Side-chain swaps in an antibody Fv against Trifolium EH domain-containing protein 1-like

The target was EH domain-containing protein 1-like from Trifolium, possibly a single domain of it: MKTENRSKEETATYQEWFNIADSDGDGRISGNEATKFFALSNLSRSQLKQLWALADNKRQGFLGFSEFVTAMQVLPS

The starting Fv, numbered sequentially along VH and along VL, was: VH: EVQLVESGGGLVQPGGSLRLSCAASEISISDYLMRWVRQAPGKGLEWVSDIFSDGSTSYADSVKGRFSISRDNSKNTMYLQMSDLRAEDTAVYYCARLALYGDRGMDVWGQGTTVTVSS VL: DIQMTQSPASLSASVGDRVTISCQASQDIIFFLNWYQHKPGRAPKLLIFDLDDLHTGVPSRFSGSGSGTHFTLTISSLQPEDIATYYCLQTSKYPYTFGGGTKVEIK

Here is the predicted structure of the unmutated complex.
Amino acid sequence: MKTENRSKEETATYQEWFNIADSDGDGRISGNEATKFFALSNLSRSQLKQLWALADNKRQGFLGFSEFVTAMQVLPS
Amino acid sequence: EVQLVESGGGLVQPGGSLRLSCAASEISISDYLMRWVRQAPGKGLEWVSDIFSDGSTSYADSVKGRFSISRDNSKNTMYLQMSDLRAEDTAVYYCARLALYGDRGMDVWGQGTTVTVSS
Amino acid sequence: DIQMTQSPASLSASVGDRVTISCQASQDIIFFLNWYQHKPGRAPKLLIFDLDDLHTGVPSRFSGSGSGTHFTLTISSLQPEDIATYYCLQTSKYPYTFGGGTKVEIK
Repeated sequence: MKTENRSKEETATYQEWFNIADSDGDGRISGNEATKFFALSNLSRSQLKQLWALADNKRQGFLGFSEFVTAMQVLPS
Repeated sequence: EVQLVESGGGLVQPGGSLRLSCAASEISISDYLMRWVRQAPGKGLEWVSDIFSDGSTSYADSVKGRFSISRDNSKNTMYLQMSDLRAEDTAVYYCARLALYGDRGMDVWGQGTTVTVSS
Repeated sequence: DIQMTQSPASLSASVGDRVTISCQASQDIIFFLNWYQHKPGRAPKLLIFDLDDLHTGVPSRFSGSGSGTHFTLTISSLQPEDIATYYCLQTSKYPYTFGGGTKVEIK
């Protein structure tokens, strides 16, 4: 729909990327899988550590969808 | 000072049951990922089970279906209900808190409680 | 599951020696590696988290390094109080798995 909310289009895009990163489909992205996906942004190890710490705010060792979206939105420019 | 104190260990026959407790002070356990780690005699450390801040749980394959982790927030206590115990479950059992900010890791551990499964 | 292999199983060194302990992962764990110190009759202690970050209060003679699948814990100048068993732990993917441990003794 051309009149769809821009936020809905962004959500759909993030959902597609989340599904790719979540290789076993359990709604959780492991730290290794998340870090590999974030490494496409050419981040340093220090930047990846900071991004992971921010995204895994519950310190559970994995990201759900909302945590993944937060990480994607704060990637350094 | 944050402290974790385990209790409930003892001698039990194979096939028996025990419930371990981990009482916390100076923190609310519902705000943290809480963990059981064990060490069998002469062996290394082994992860056993987690209870997440949202109440969901995770288990090592060696204990799935036999052990159940839970908590009682009103008593600020985590539990490990162990059933169908086997000789290989003989170990010192530690509870630990996973630090969520700053120094990420198991930064607070209890002193351990010993479980011996023997006839 | 990710298997963690520690070497050596034990070592003996003199006070003041540099000690190096190795930990190898069966798959890439990036920087998701912690080190723990465990003395008999005591609770384990966190030494290093996220590969090379020193836990608050741990002496600076302890350091971590490595990448990918091969990691090391180094004690730059061994002290008598460093007698313990050291464990690596991968935190990249459940189930989290420990190495087999390295027992460090003084000659």

All structures and changes in binding described here were predicted by computation, and none was measured.

Round 1 combined VL I30S and F32P, where Ile30 had rested against target Thr35 and Phe32 against target Gly31 and Trp52. The pair was a predicted loser for binding and was dropped. The variant could not be placed reliably on the target. Proline removes an aromatic surface and restricts the backbone, a plausible cause, although this round did not separate the swaps.

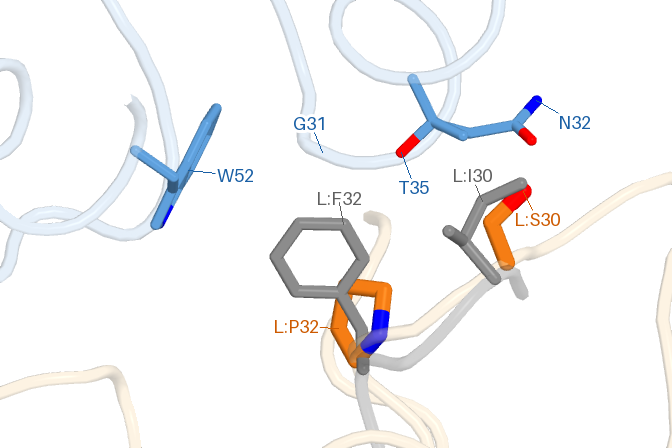
VL I30S and F32P beside target Gly31, Asn32, Thr35 and Trp52, with old side chains gray, new ones orange and target residues blue. Dashes in these pictures mark polar contacts in a single prediction; a bond that most other predictions lack is treated as absent in the text.

Round 2 made VH F52L, replacing a CDR-H2 ring that lay against target Gln60 and Phe62. The swap was modelled as binding-neutral, and Phe52 stayed. Leucine reached the same residues, suggesting that a smaller hydrophobic side chain could serve here.

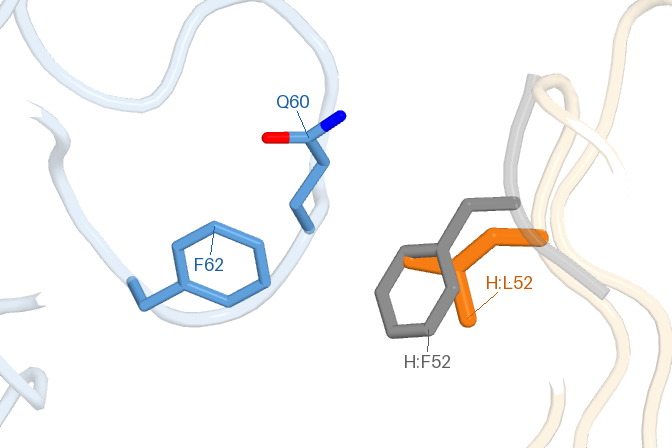
VH F52L with target Gln60 and Phe62.

Round 3 tested VH L33Q in CDR-H1, where leucine contacted target Gln60. Compared with the working design, the variant showed no real change in predicted affinity and was set aside. Glutamine only grazed target Arg59 and Gln60, so the leucine contact probably contributed little.

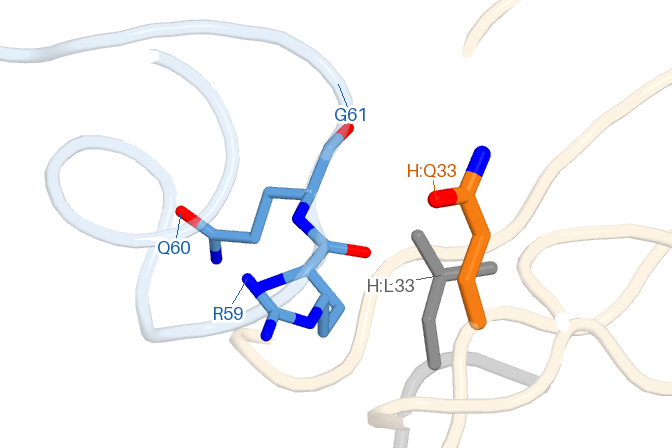
VH L33Q near target Arg59, Gln60 and Gly61.

Round 4 paired VH L100A with VL Y94R. Leu100 had leaned on target Lys58 and Arg59, with a backbone hydrogen bond to the latter, while Tyr94 had skimmed target Gln60 and Phe62. Predicted binding improved, and both swaps entered the working design. Ala100 made only faint contact with target Asn57 and Arg59, whereas Arg94 hydrogen-bonded to the backbone of target Gln60. That bond may have outweighed the lost packing, but neither swap could be credited alone.

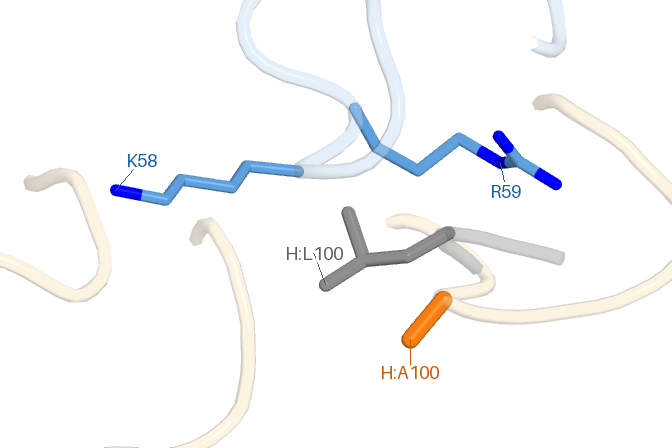
VH L100A with target Lys58 and Arg59.

Round 5 introduced VL I30L and F31L in CDR-L1. Ile30 had touched target Asn32 and Thr35, and Phe31 had sat among target Arg45, Leu48, Lys49 and Trp52. The prediction placed the variant far below the working design, and it was discarded. No dependable bound structure emerged. Leucine may have failed to cover the helical surface as the broad ring had, though the altered branching at position 30 could also have mattered.

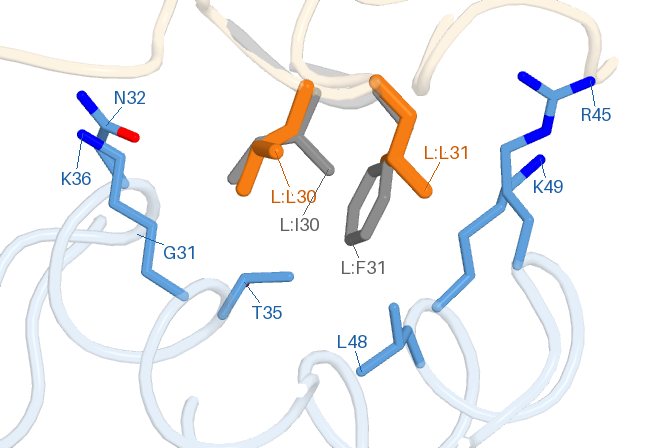
VL I30L and F31L, laid onto the earlier design's pose, with target residues including Asn32, Thr35, Arg45, Leu48 and Lys49.

Round 6 made VL R94T, exchanging the CDR-L3 arginine that bonded to the backbone of target Gln60. The swap came out a loser in predicted binding, so Arg94 was retained. Threonine held no lasting target contact, and a new backbone hydrogen bond from VH Ala100 to target Arg59 did not compensate. The short side chain probably could not span the gap that arginine bridged.

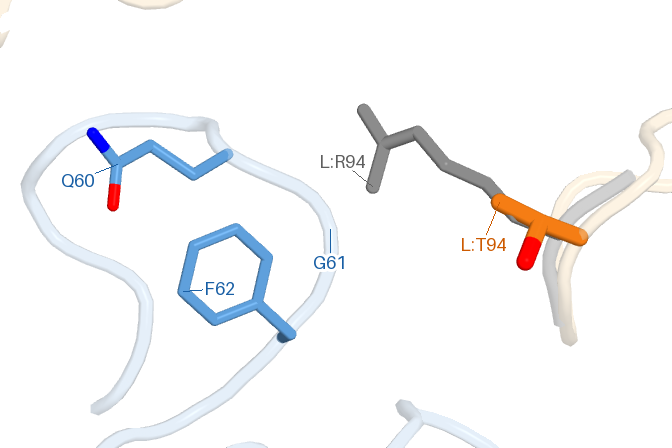
VL R94T near target Gln60, Gly61 and Phe62.

Round 7 combined VH D103S and VL F32L. Asp103 had brushed target Arg59, and Phe32 had pressed against target Gly31 and Trp52. Applied to the working design, the pair disfavored modelled binding and was not kept. Both new residues preserved those contacts, and VH Arg104 gained one with target Ala53, so the contacts did not explain the loss. Poorer packing without the ring, or weaker attraction to Arg59 without the negative charge, were both possible.

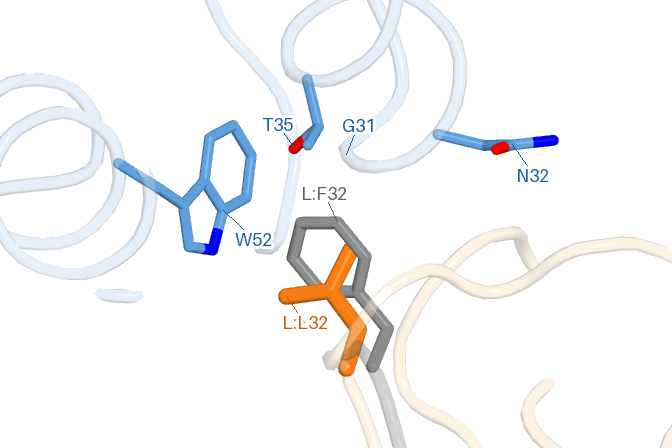
VL F32L with target Gly31, Asn32, Thr35 and Trp52.

Round 8 tested VL K93I, where lysine formed a salt bridge with target Asp24 and touched target Ser30. Computed affinity was essentially that of the working design, which kept Lys93. Isoleucine still met target Ser30 but gave up the bridge. Elsewhere, VH Ser56 gained a hydrogen bond to target Arg28, and VL Ile30 lost its packing against target Thr35. The bridge seemed dispensable, as ion pairs exposed to water often are.

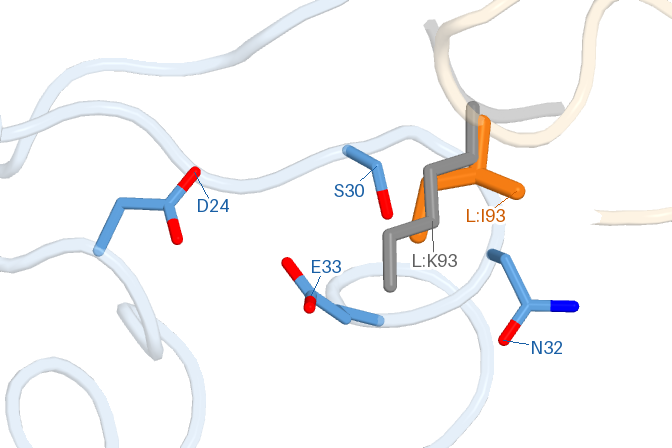
VL K93I beside target Asp24, Ser30, Asn32 and Glu33.

Round 9 made VH S53E at a CDR-H2 serine with no persistent target contact. Binding was expected to improve, and the swap was carried forward. Glu53 just reached target Lys58, while hydrogen bonds appeared between VH Ser56 and target Arg28 and between the VH Asp103 backbone and target Arg59. A negative charge near this basic loop probably helped even without close contact.

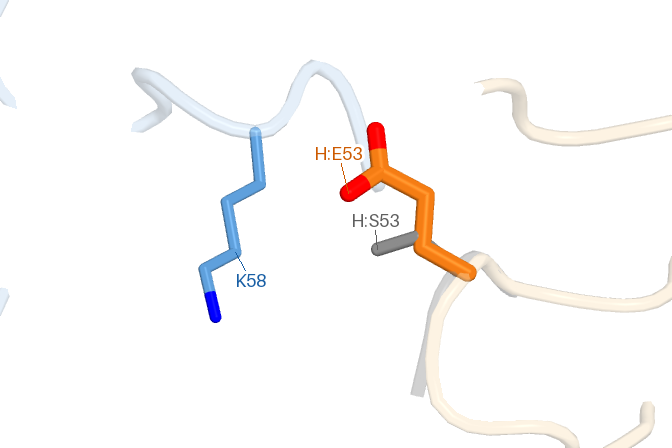
VH S53E with target Lys58.

Round 10 introduced VH R104Y in CDR-H3. Arg104 had formed a salt bridge with target Asp56 while lying against the like-charged target Arg59. The calculation put the variant below the working design, and arginine stayed. Tyrosine hydrogen-bonded to Asp56 and still met Arg59, and VH Glu53 gained a salt bridge to target Lys58. Trading an ion pair for a hydrogen bond may have cost more than relieving the repulsion returned.

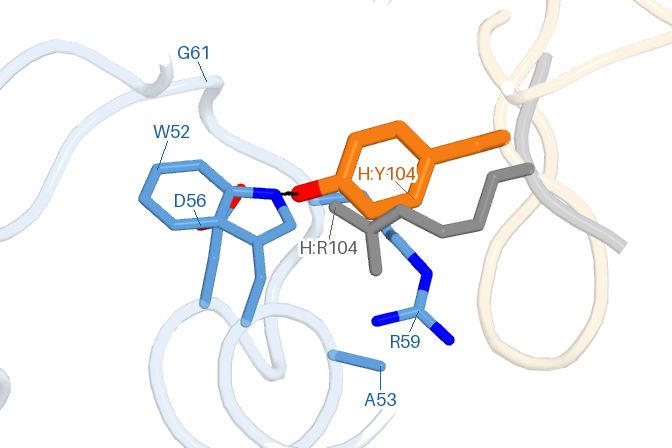
VH R104Y among target Trp52, Ala53, Asp56, Arg59 and Gly61.

Round 11 paired VH S56G and M106K. Ser56 had hydrogen-bonded to target Arg28, and Met106 had no stable contact. Together they were a predicted winner, and both joined the working design. Gly56 scarcely met Arg28, and Lys106 stayed off the target. VH Phe52 shifted from target Gln60 to Arg28, and VH Glu53 settled against target Lys58 in a salt bridge, while VH Asp103 and Arg104 lost their bonds to target Arg59 and Asp56. Glycine's flexibility may have let CDR-H2 reseat, but an indirect effect of Lys106 could not be excluded.

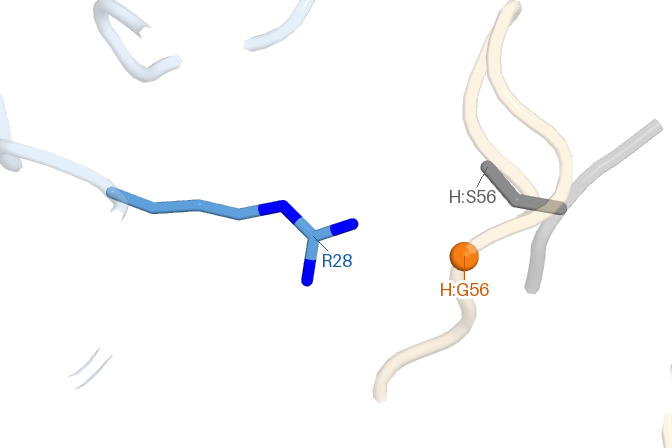
VH S56G with target Arg28.

Round 12 tested VH A100P, where alanine lightly touched target Asn57, Lys58 and Arg59. In the working design the swap was computed to be binding-neutral, and it was not adopted. Proline made the same marginal contacts, suggesting that this part of CDR-H3 tolerated a rigid backbone without benefiting from it.

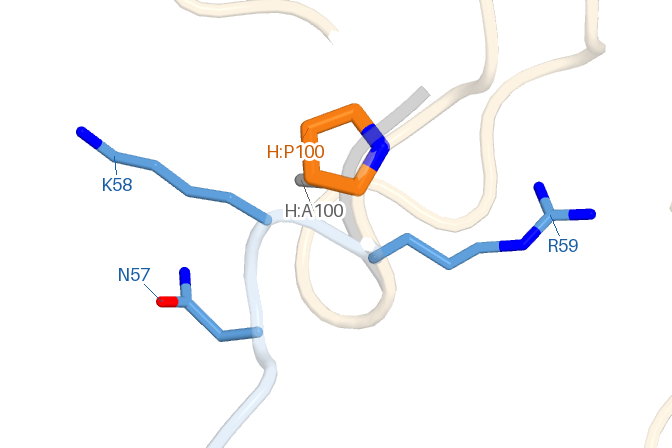
VH A100P near target Asn57, Lys58 and Arg59.

Round 13 combined VH Y101L and VL S92A. Tyr101 had lain across target Trp52, Ala53, Asp56, Asn57 and Arg59, hydrogen-bonding to Trp52 and, backbone to backbone, to Asn57. Ser92 had made main-chain bonds with target Gly31 and Asn32. The variant showed about the same predicted affinity as the working design, which went unchanged. Leu101 lost Trp52 and Asp56 but held the rest, and Ala92 added packing against Asn32. The main-chain bonds all survived, which may explain the tolerance.

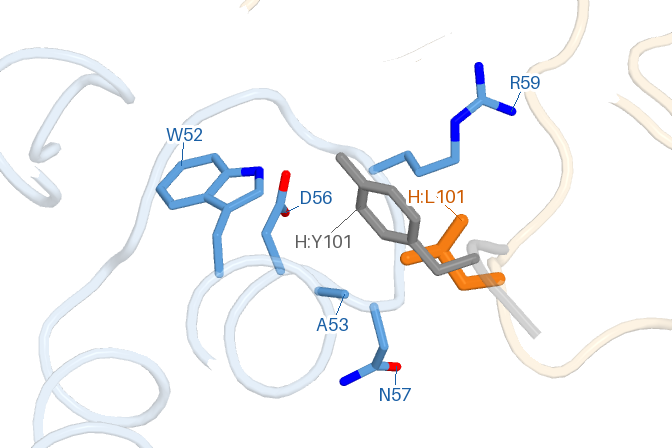
VH Y101L with target Trp52, Ala53, Asp56, Asn57 and Arg59.

Round 14 made VL I30S alone, at an isoleucine that by then only skimmed target Gly31, Asn32 and Thr35. Modelled binding improved, and the swap was kept. Serine fitted against Thr35, and VL Ser92 gained a hydrogen bond to the Asn32 backbone. VL Phe31 and Phe32 lost contact with Thr35, and VH Tyr101 lost its hydrogen bond to target Trp52. A small polar residue probably suited this polar edge better, and the result pointed to F32P as the likelier liability in round 1.

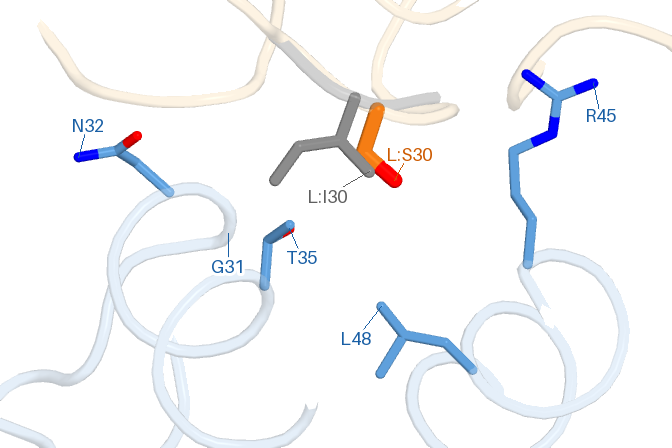
VL I30S beside target Gly31, Asn32, Thr35, Arg45 and Leu48.

Round 15 paired VH F52L and Y101S. Phe52 had contacted target Arg28 and Phe62, and Tyr101 still covered target Trp52, Ala53, Asp56, Asn57 and Arg59. The prediction ranked the pair below the working design, and it was dropped. Leu52 kept its partners, but Ser101 held only Asn57. VH Glu53 gained contact with target Gln60, and VL Asp50 lost its backbone bond to target Lys49. Since F52L alone had been neutral in an earlier design, lost bulk at position 101 was the likelier cause.

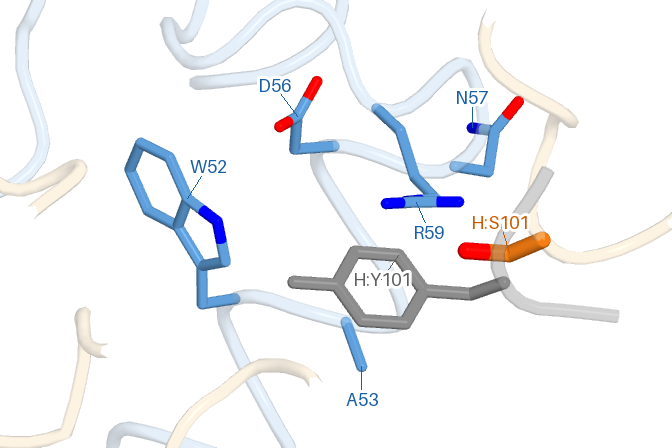
VH Y101S with target Trp52, Ala53, Asp56, Asn57 and Arg59.

The best design was that of round 14, carrying VH S53E, S56G, L100A and M106K with VL I30S and Y94R. It had a confidently modelled interface and was predicted to bind far better than the starting Fv. Its sequence was: VH: EVQLVESGGGLVQPGGSLRLSCAASEISISDYLMRWVRQAPGKGLEWVSDIFEDGGTSYADSVKGRFSISRDNSKNTMYLQMSDLRAEDTAVYYCARLAAYGDRGKDVWGQGTTVTVSS VL: DIQMTQSPASLSASVGDRVTISCQASQDISFFLNWYQHKPGRAPKLLIFDLDDLHTGVPSRFSGSGSGTHFTLTISSLQPEDIATYYCLQTSKRPYTFGGGTKVEIK

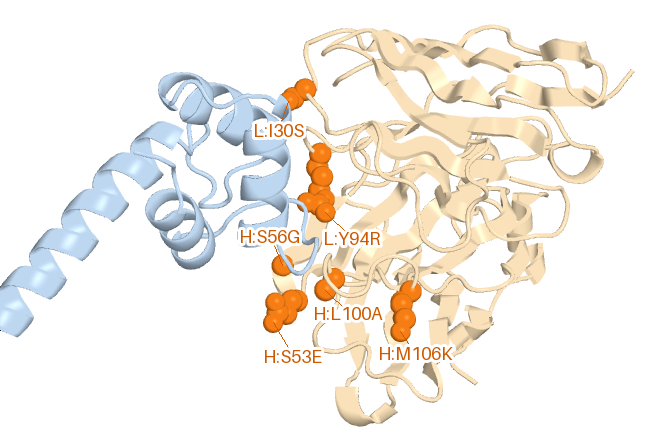
The final complex, with the target pale blue, the binder pale orange and side chains differing from the start as orange spheres.

Overall, the predictions favored aromatic rings on the target's helices and acidic residues near its basic side chains. VL Phe31 and Phe32 covered the surface around target Gly31, Leu48 and Trp52, while VH position 101 appeared to need a bulky residue, tyrosine or leucine, beside target Ala53 and Arg59. VL Asp52 and Asp53 paired with target Lys49, and VH Glu53, Asp54 and Asp107 with target Lys58, Arg28 and Arg59, respectively. The VL Ser92 backbone anchored target Gly31 and Asn32.

The predictions also favored a long hydrogen-bond donor at VL 94 and a small polar residue at VL 30. Small residues at VH 56 and 100 and lysine at VH 106 were favored only as members of paired swaps, and VH 33, VH 52 and VL 93 tolerated the substitutions tried. The changes to avoid, by these predictions, were threonine at VL 94, tyrosine at VH 104 and, on the less certain evidence of paired swaps, serine at VH 101 or loss of either ring at VL 31 and 32.